A nanobody against a Vibrionaceae integrase DNA-binding domain

The nanobody covered a mixed surface on an integrase DNA-binding domain-containing protein from Vibrionaceae, taking in helices, strands with basic side chains, and adjoining loops. All structures and binding changes here were computed from modelled interfaces, and none was measured. Numbering runs sequentially along each chain rather than by an antibody scheme.

Target: MSITDKQLRAIANSNSYDGPSELNDGEGLIAKISPKANITFQYRCRFNGANKRFRIGKYPTTTLKNARQIHKRMLELRKEGRNPEIALTGETEFVTLKDCVDY

Starting nanobody: QVKLQESGGGLVQPGESLTLSCAVSVRGFSHYAVGWYRQAPGKQREMVASIIGRDFTIYLDSVKGRFTVSRDNTKNTVKLQMNSLKPEDTAIYYCNANNLFDPDGDGYWGQGTQVTVSS

Backbone model:
């Protein structure tokens, strides 16, 4: 079920895209793909009863390898019971592990 | 409305050091991932170092241990300390900033600064 770099290169070499709007790499890491074949990596999770999407980066400036590194950091923050959005900025937060779950 | 200015490039000899600086004119600077990219003639642009949010950093394997990226949120600046420079580090170095909380937003690029390492 993992995304491959070959798959992303094929999409990025096109000027249009009519496939699934999201590809999943597991544990909430997704590649969102526009009809113009723009590819953006995001981390999708539930937080405080709401679905949240955190930007990771845009392919190819952000490679699949880089997106996975950033995603791993966001998962670590979630496992520590922290809000990845707030924790990355350095702001103070009070959250539990139950507040953010993967899809 | 986001403006990036790189500085600190130049000509140096192998083994010397340079510090690149990127000034980012943006509100909510702490919400940005800021990265250094480089492009040598005939090569694809590649990520060299990035600082995501407060203190999460990522490095290209070949510069790890030699380059250090850091940010100063009070001055809206990101610096790249480049030690033990090698001829293969010769490239135009670009600053890029991306808002962590705008999933559909575009990144912003600076104009680039030349780094040349020659024997």
């Amino acid at each position: 079920m993992s995304i491959t770099d070959k798959q992303l290169r094929a999409i990025a070499n096109s000027n249009s895209y009519d496939g699934p709007s999201e590809l999943n790499d597991g544990e909430g890491l997704i590649a969102k793909i526009s009809p113009k074949a723009n590819i953006t990596f995001q981390y999708r999770c539930r937080f405080n009863g709401a679905n949240k999407r955190f930007r990771i980066g845009k392919y190819p400036t952000t490679t699949l390898k880089n997106a996975r590194q950033i995603h791993k950091r966001m998962l670590e923050l979630r496992k520590e019971g922290r809000n990845p959005e707030i924790a990355l900025t350095g702001e103070t937060e009070f959250v539990t592990l139950k507040d953010c779950v993967d899809y | 409305q986001v403006k990036l200015q790189e500085s600190g490039g130049g000509l140096v000899q192998p083994g010397e050091s340079l510090t690149l600086s990127c000034a980012v004119s943006v509100r909510g600077f702490s919400h940005y991932a800021v990265g250094w990219y480089r492009q040598a003639p005939g090569k694809q642009r590649e990520m060299v170092a990035s600082i995501i949010g407060r203190d999460f950093t990522i490095y290209l394997d070949s510069v790890k241990g030699r380059f250090t990226v850091s940010r100063d949120n009070t001055k809206n600046t990101v610096k790249l300390q480049m030690n033990s420079l090698k001829p293969e580090d010769t490239a135009i170095y670009y600053c890029n900033a991306n808002n962590l909380f705008d999933p559909d937003g575009d990144g912003y690029w600076g104009q680039g600064t030349q780094v040349t390492v020659s024997s």

In the starting model, binder Ile52, Phe56 and Ile58 of CDR2 gathered around the target's helical Ile70, while CDR3 lay against target Arg55, Glu85 and Thr89. Each mutant was compared with the parent, meaning the best design up to that point.

L100Q/F101H was predicted to diminish binding. Binder Gln100 sat closer against target Arg55 than leucine had, while His101 kept target Thr89 but traded Glu85 for Gly90. The pose moved, and binder Ile52 left target Ile70. Making both CDR3 side chains polar may have been costly, though their effects could not be separated.

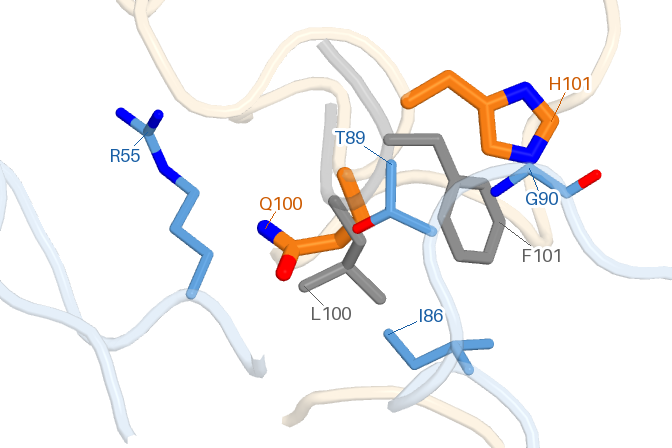
L100Q/F101H near target Arg55, Thr89 and Gly90, with the parent laid onto the new pose, old side chains gray, new ones orange and target residues blue. Only one of the repeated predictions is pictured each time, with dashes for its possible hydrogen bonds; the text counts only contacts that most of the models share.

I52W/F101Q left predicted binding about level. The larger binder Trp52 reached target Ile56 as well as Ile70, while Gln101 left target Glu85 and Thr89 for Phe94. The shifted pose lost backbone hydrogen bonds to target Thr61 and Leu88, so gains and losses may have cancelled.

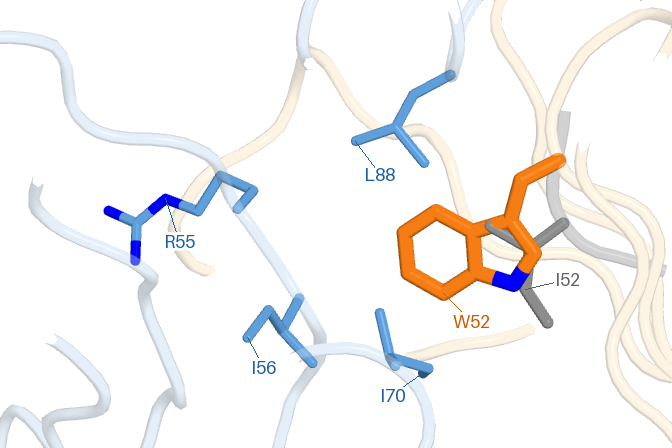
I52W beside target Ile56, Ile70 and Leu88.

R54S made no appreciable difference to predicted binding. Binder Arg54 had made a backbone hydrogen bond with target Leu88 and rested on Gly90, whereas serine only grazed Leu88. A new salt bridge from binder Asp55 to target Arg73 may have compensated.

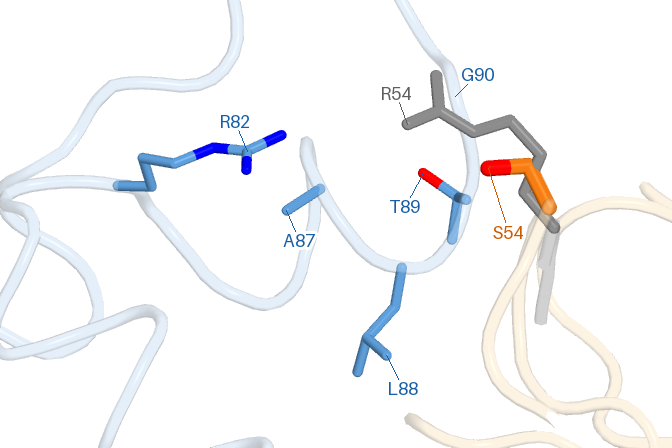
R54S near target Leu88, Thr89 and Gly90.

I58Y was predicted to diminish binding. Binder Ile58 had nestled against target Gln69 and Ile70, but the mutant could not be placed reliably. A bulky, polar-tipped ring may have fitted this helix face poorly.

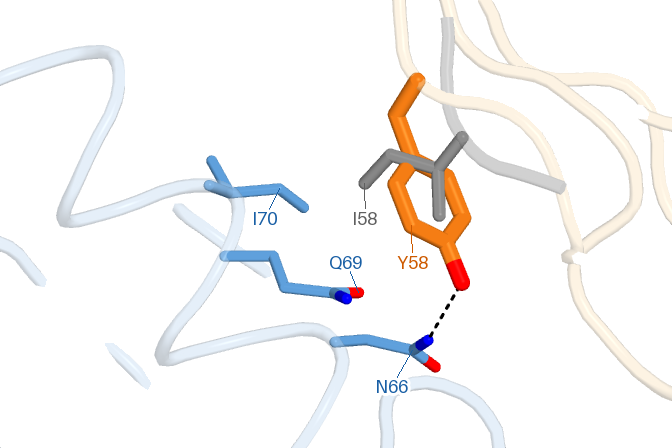
I58Y beside target Asn66, Gln69 and Ile70.

With I58L/L100I, predicted binding was essentially unchanged. Binder Leu58 kept isoleucine's contacts with target Gln69 and Ile70. Binder Ile100 touched target Leu88 and formed a backbone hydrogen bond with Arg55, which leucine had only brushed, but the binder's Tyr37 lost its hydrogen bond to target Thr61. These conservative replacements were tolerated but not kept.

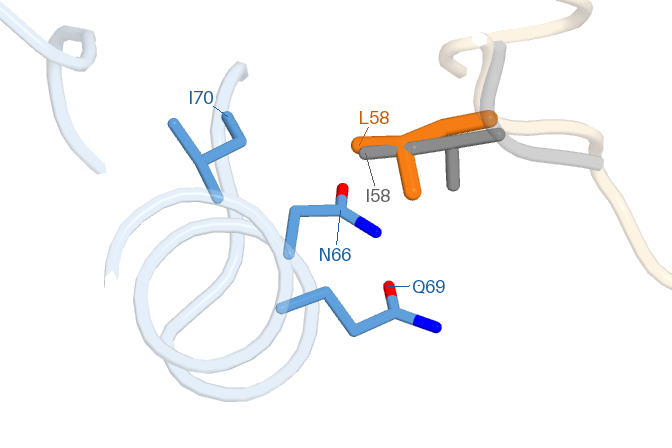
I58L, from I58L/L100I, beside target Gln69 and Ile70.

For I58L/P103N, the prediction was diminished binding. Binder Leu58 again held the helix, but Asn103 only skimmed the target strands where proline had leaned on Arg55. Losing proline's rigid, nonpolar ring was a plausible cause, although that replacement was not tested alone.

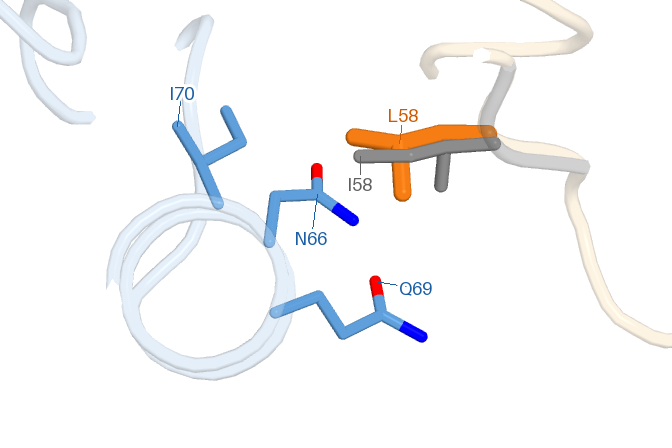
I58L, from I58L/P103N, beside target Gln69 and Ile70.

H31T/L100D was predicted to diminish binding sharply. Binder His31 of CDR1 had touched target Thr89, and Leu100 had lain near target Arg55. An aspartate might have paired with that arginine, but no trustworthy pose emerged, leaving the cause uncertain.

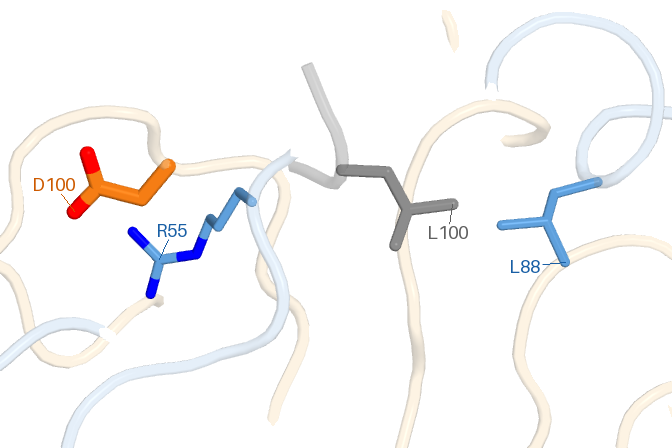
L100D near target Arg55 and Leu88, with the mutant laid onto the parent's pose.

Diminished binding was also predicted for I52R/D102N. Binder Arg52 kept the contact with target Ile70 and added hydrogen bonds to the backbone of target Arg55 and Ile56, while Asn102 bonded through its backbone to Arg55. Binder Arg54, however, let go of target Leu88 and Gly90. The new bonds may not have repaid the cost of placing a charge among nonpolar side chains.

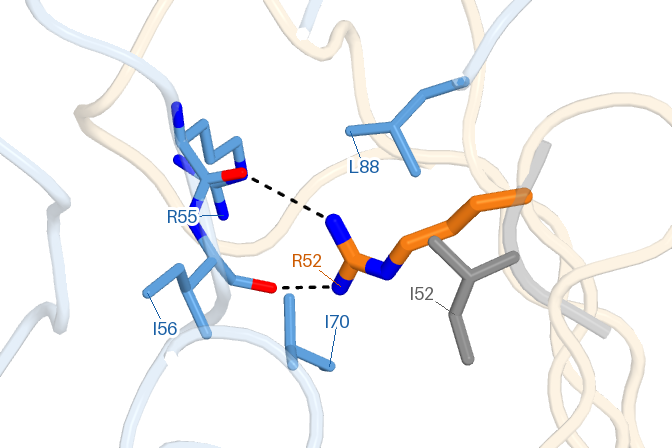
I52R among target Arg55, Ile56, Ile70 and Leu88.

G53Y/D104E was predicted to diminish binding. Both original residues had made only glancing contact. Binder Tyr53 now reached target Leu77 and Ile86, and Glu104 formed a salt bridge with target Lys32 and a hydrogen bond with Gln42. Yet the pose moved and binder Arg54 lost its hold, perhaps because CDR2 had to accommodate a ring in place of glycine.

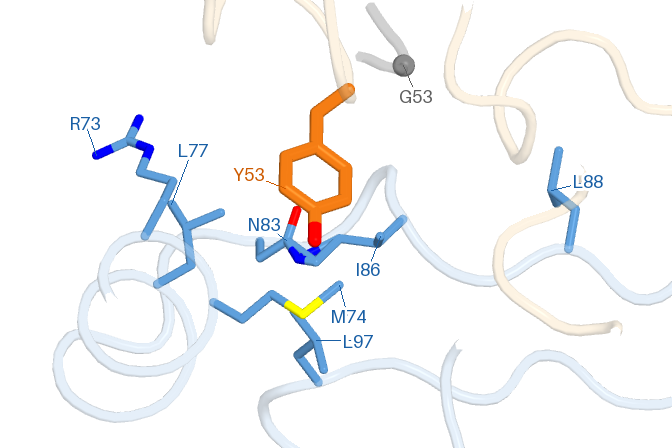
G53Y near target Leu77, Ile86 and Leu88.

D102N alone had little effect on predicted binding. Binder Asn102, like the aspartate, scarcely met target Arg55. That charge seemed dispensable, pointing to I52R as the likelier liability in the earlier pair. The starting design remained the parent.

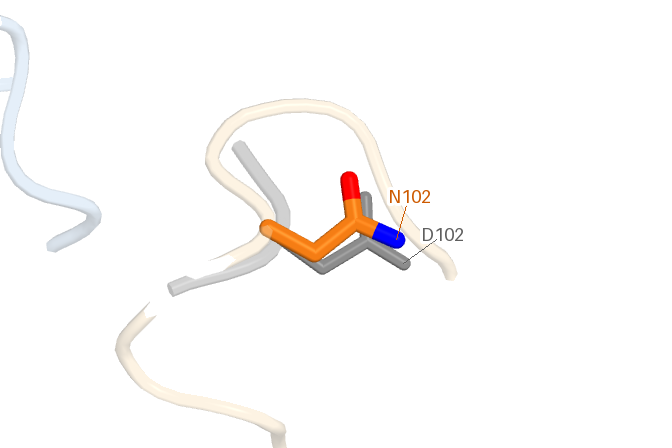
D102N, with no target residue close enough to be drawn.

H31R/I58L was predicted to boost binding greatly and became the parent. Binder Arg31 had less contact with target Thr89 than histidine had, and Leu58 stayed on target Gln69 and Ile70. Binder Asp55 paired with target Arg73, Phe101 reached target Phe54, and the Pro103 backbone bonded to target Gln42. All of these had appeared in unimproved mutants, so the contacts did not explain the gain. Earlier I58L pairs had not helped, which hinted at Arg31 without isolating it.

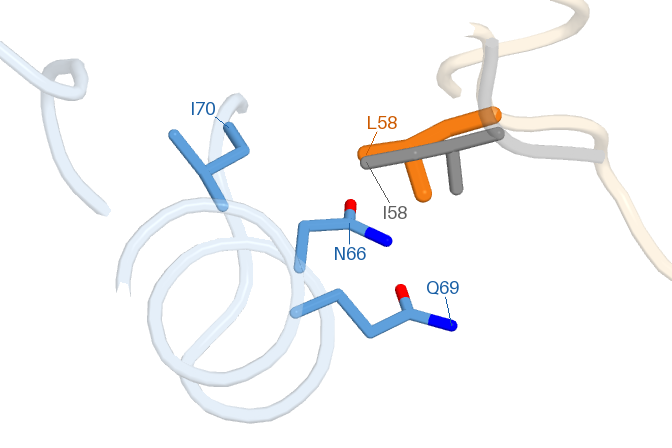
I58L, from H31R/I58L, beside target Gln69 and Ile70.

Against this parent, L58H/L100Q was predicted to diminish binding. Binder His58 left target Gln69 and Ile70 for Thr63, and Gln100 swapped a backbone hydrogen bond with target Arg55 for a bond to the Ile56 backbone. The pose shifted, breaking the salt bridge from binder Asp61 to target Lys65. As with tyrosine, a polar ring at position 58 may have suited the helix poorly.

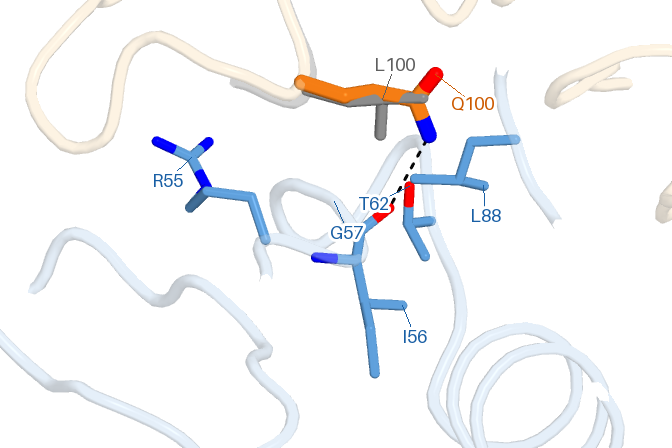
L100Q near target Arg55, Ile56 and Leu88, with the parent laid onto the new pose.

F101R was predicted to diminish binding severely. Binder Arg101 formed salt bridges with target Glu85 and Glu91 but gave up phenylalanine's packing against target Phe54 and Thr89. Binder Leu100 also lost its backbone bond to target Arg55. Exposed ion pairs, which compete with water, were apparently a poor exchange for those contacts.

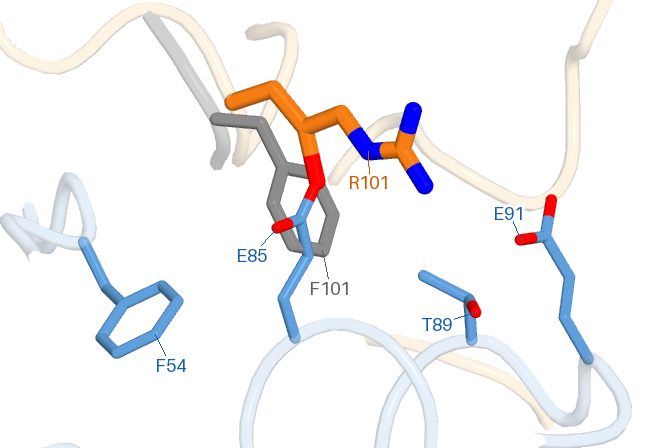
F101R among target Phe54, Glu85, Thr89 and Glu91.

A33R/F101L was predicted to boost binding, and both replacements were carried forward. Binder Ala33 had made no lasting contact, whereas Arg33 lay along target Ile70 and hydrogen-bonded to Thr62 and the Ile56 backbone. Binder Leu101 retained target Phe54 and Glu85, and framework Met47 and Trp109 met target Asn66 and Thr61, respectively. Arginine's reach and leucine's nonpolar fit could each have contributed.

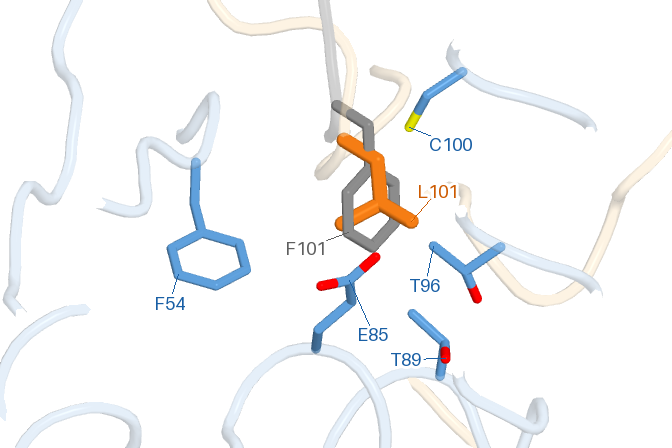
F101L beside target Phe54, Glu85 and Thr89.

I52M was predicted to boost binding and was kept. Binder Ile52 had touched target Ile70 and Leu88, while methionine extended along the helix across Ile70, Arg73 and Met74. Binder Arg54 also gained a hydrogen bond to the target Gly90 backbone. A flexible, uncharged chain seemed to suit this spot, where tryptophan and arginine had brought no gain in their earlier pairings.

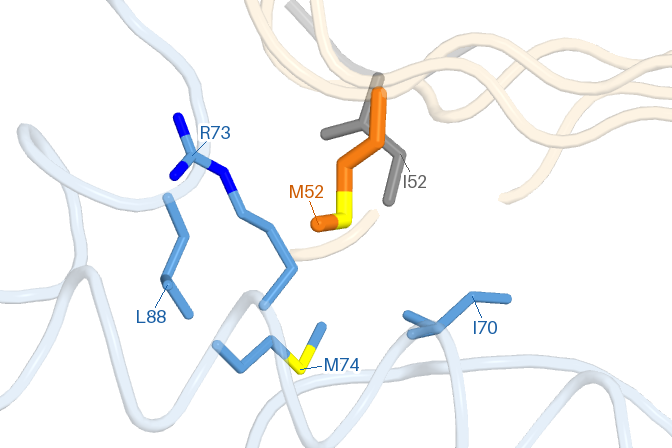
I52M among target Ile70, Arg73, Met74 and Leu88.

D102P/D104T was predicted to diminish binding markedly and was dropped. Binder position 102 stayed peripheral, but Thr104 lost the salt bridges to target Lys32 and Arg53 and the hydrogen bond to Gln42 that Asp104 made in this parent. The pose shifted, and binder Arg33 left target Ile70. Removing the acid was a likely cause, though proline may also have distorted CDR3.

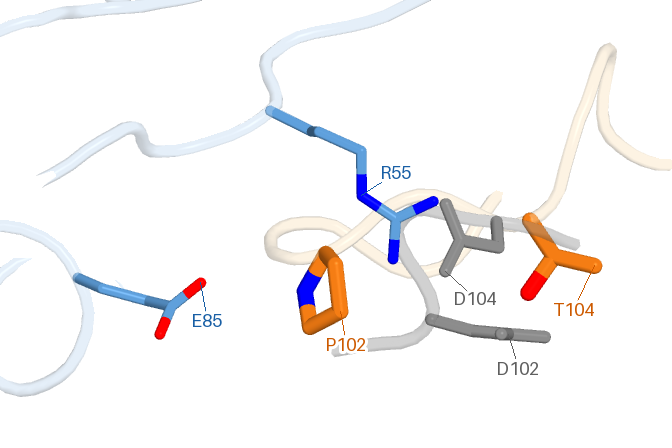
D102P/D104T near target Arg55 and Glu85, with the parent laid onto the new pose.

The best design was H31R/A33R/I52M/I58L/F101L, with a confidently modelled interface and predicted binding far above that of the start.

Final nanobody: QVKLQESGGGLVQPGESLTLSCAVSVRGFSRYRVGWYRQAPGKQREMVASIMGRDFTLYLDSVKGRFTVSRDNTKNTVKLQMNSLKPEDTAIYYCNANNLLDPDGDGYWGQGTQVTVSS

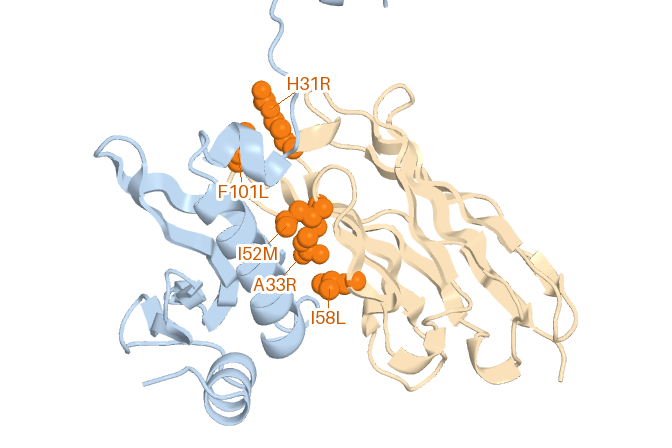
The final complex, with the target pale blue, the binder pale orange and side chains that differ from the start as orange spheres.

Overall, the predictions favored nonpolar cover for the target helix around Ile70, supplied by methionine at binder position 52, phenylalanine at 56 and leucine at 58. In CDR1 they favored Arg33, reaching target Thr62 and the Ile56 backbone, and Arg31, which paired with target Glu91 in the final model, though neither was tested alone. In CDR3 they favored aliphatic residues at 100, a nonpolar residue at 101 against target Phe54, Glu85 and Thr89, proline at 103, and aspartate at 104 facing target Lys32 and Arg53. Binder Asn98 and the CDR3 backbone hydrogen-bonded to target Arg55.

The predictions argued against polar rings at binder position 58 and arginine at 101. Less directly, since these came in pairs, they disfavored arginine at 52, bulk at 53, polar residues at 100 and loss of the acid at 104. Extra salt bridges were no guarantee of better predicted binding when existing packing was given up for them.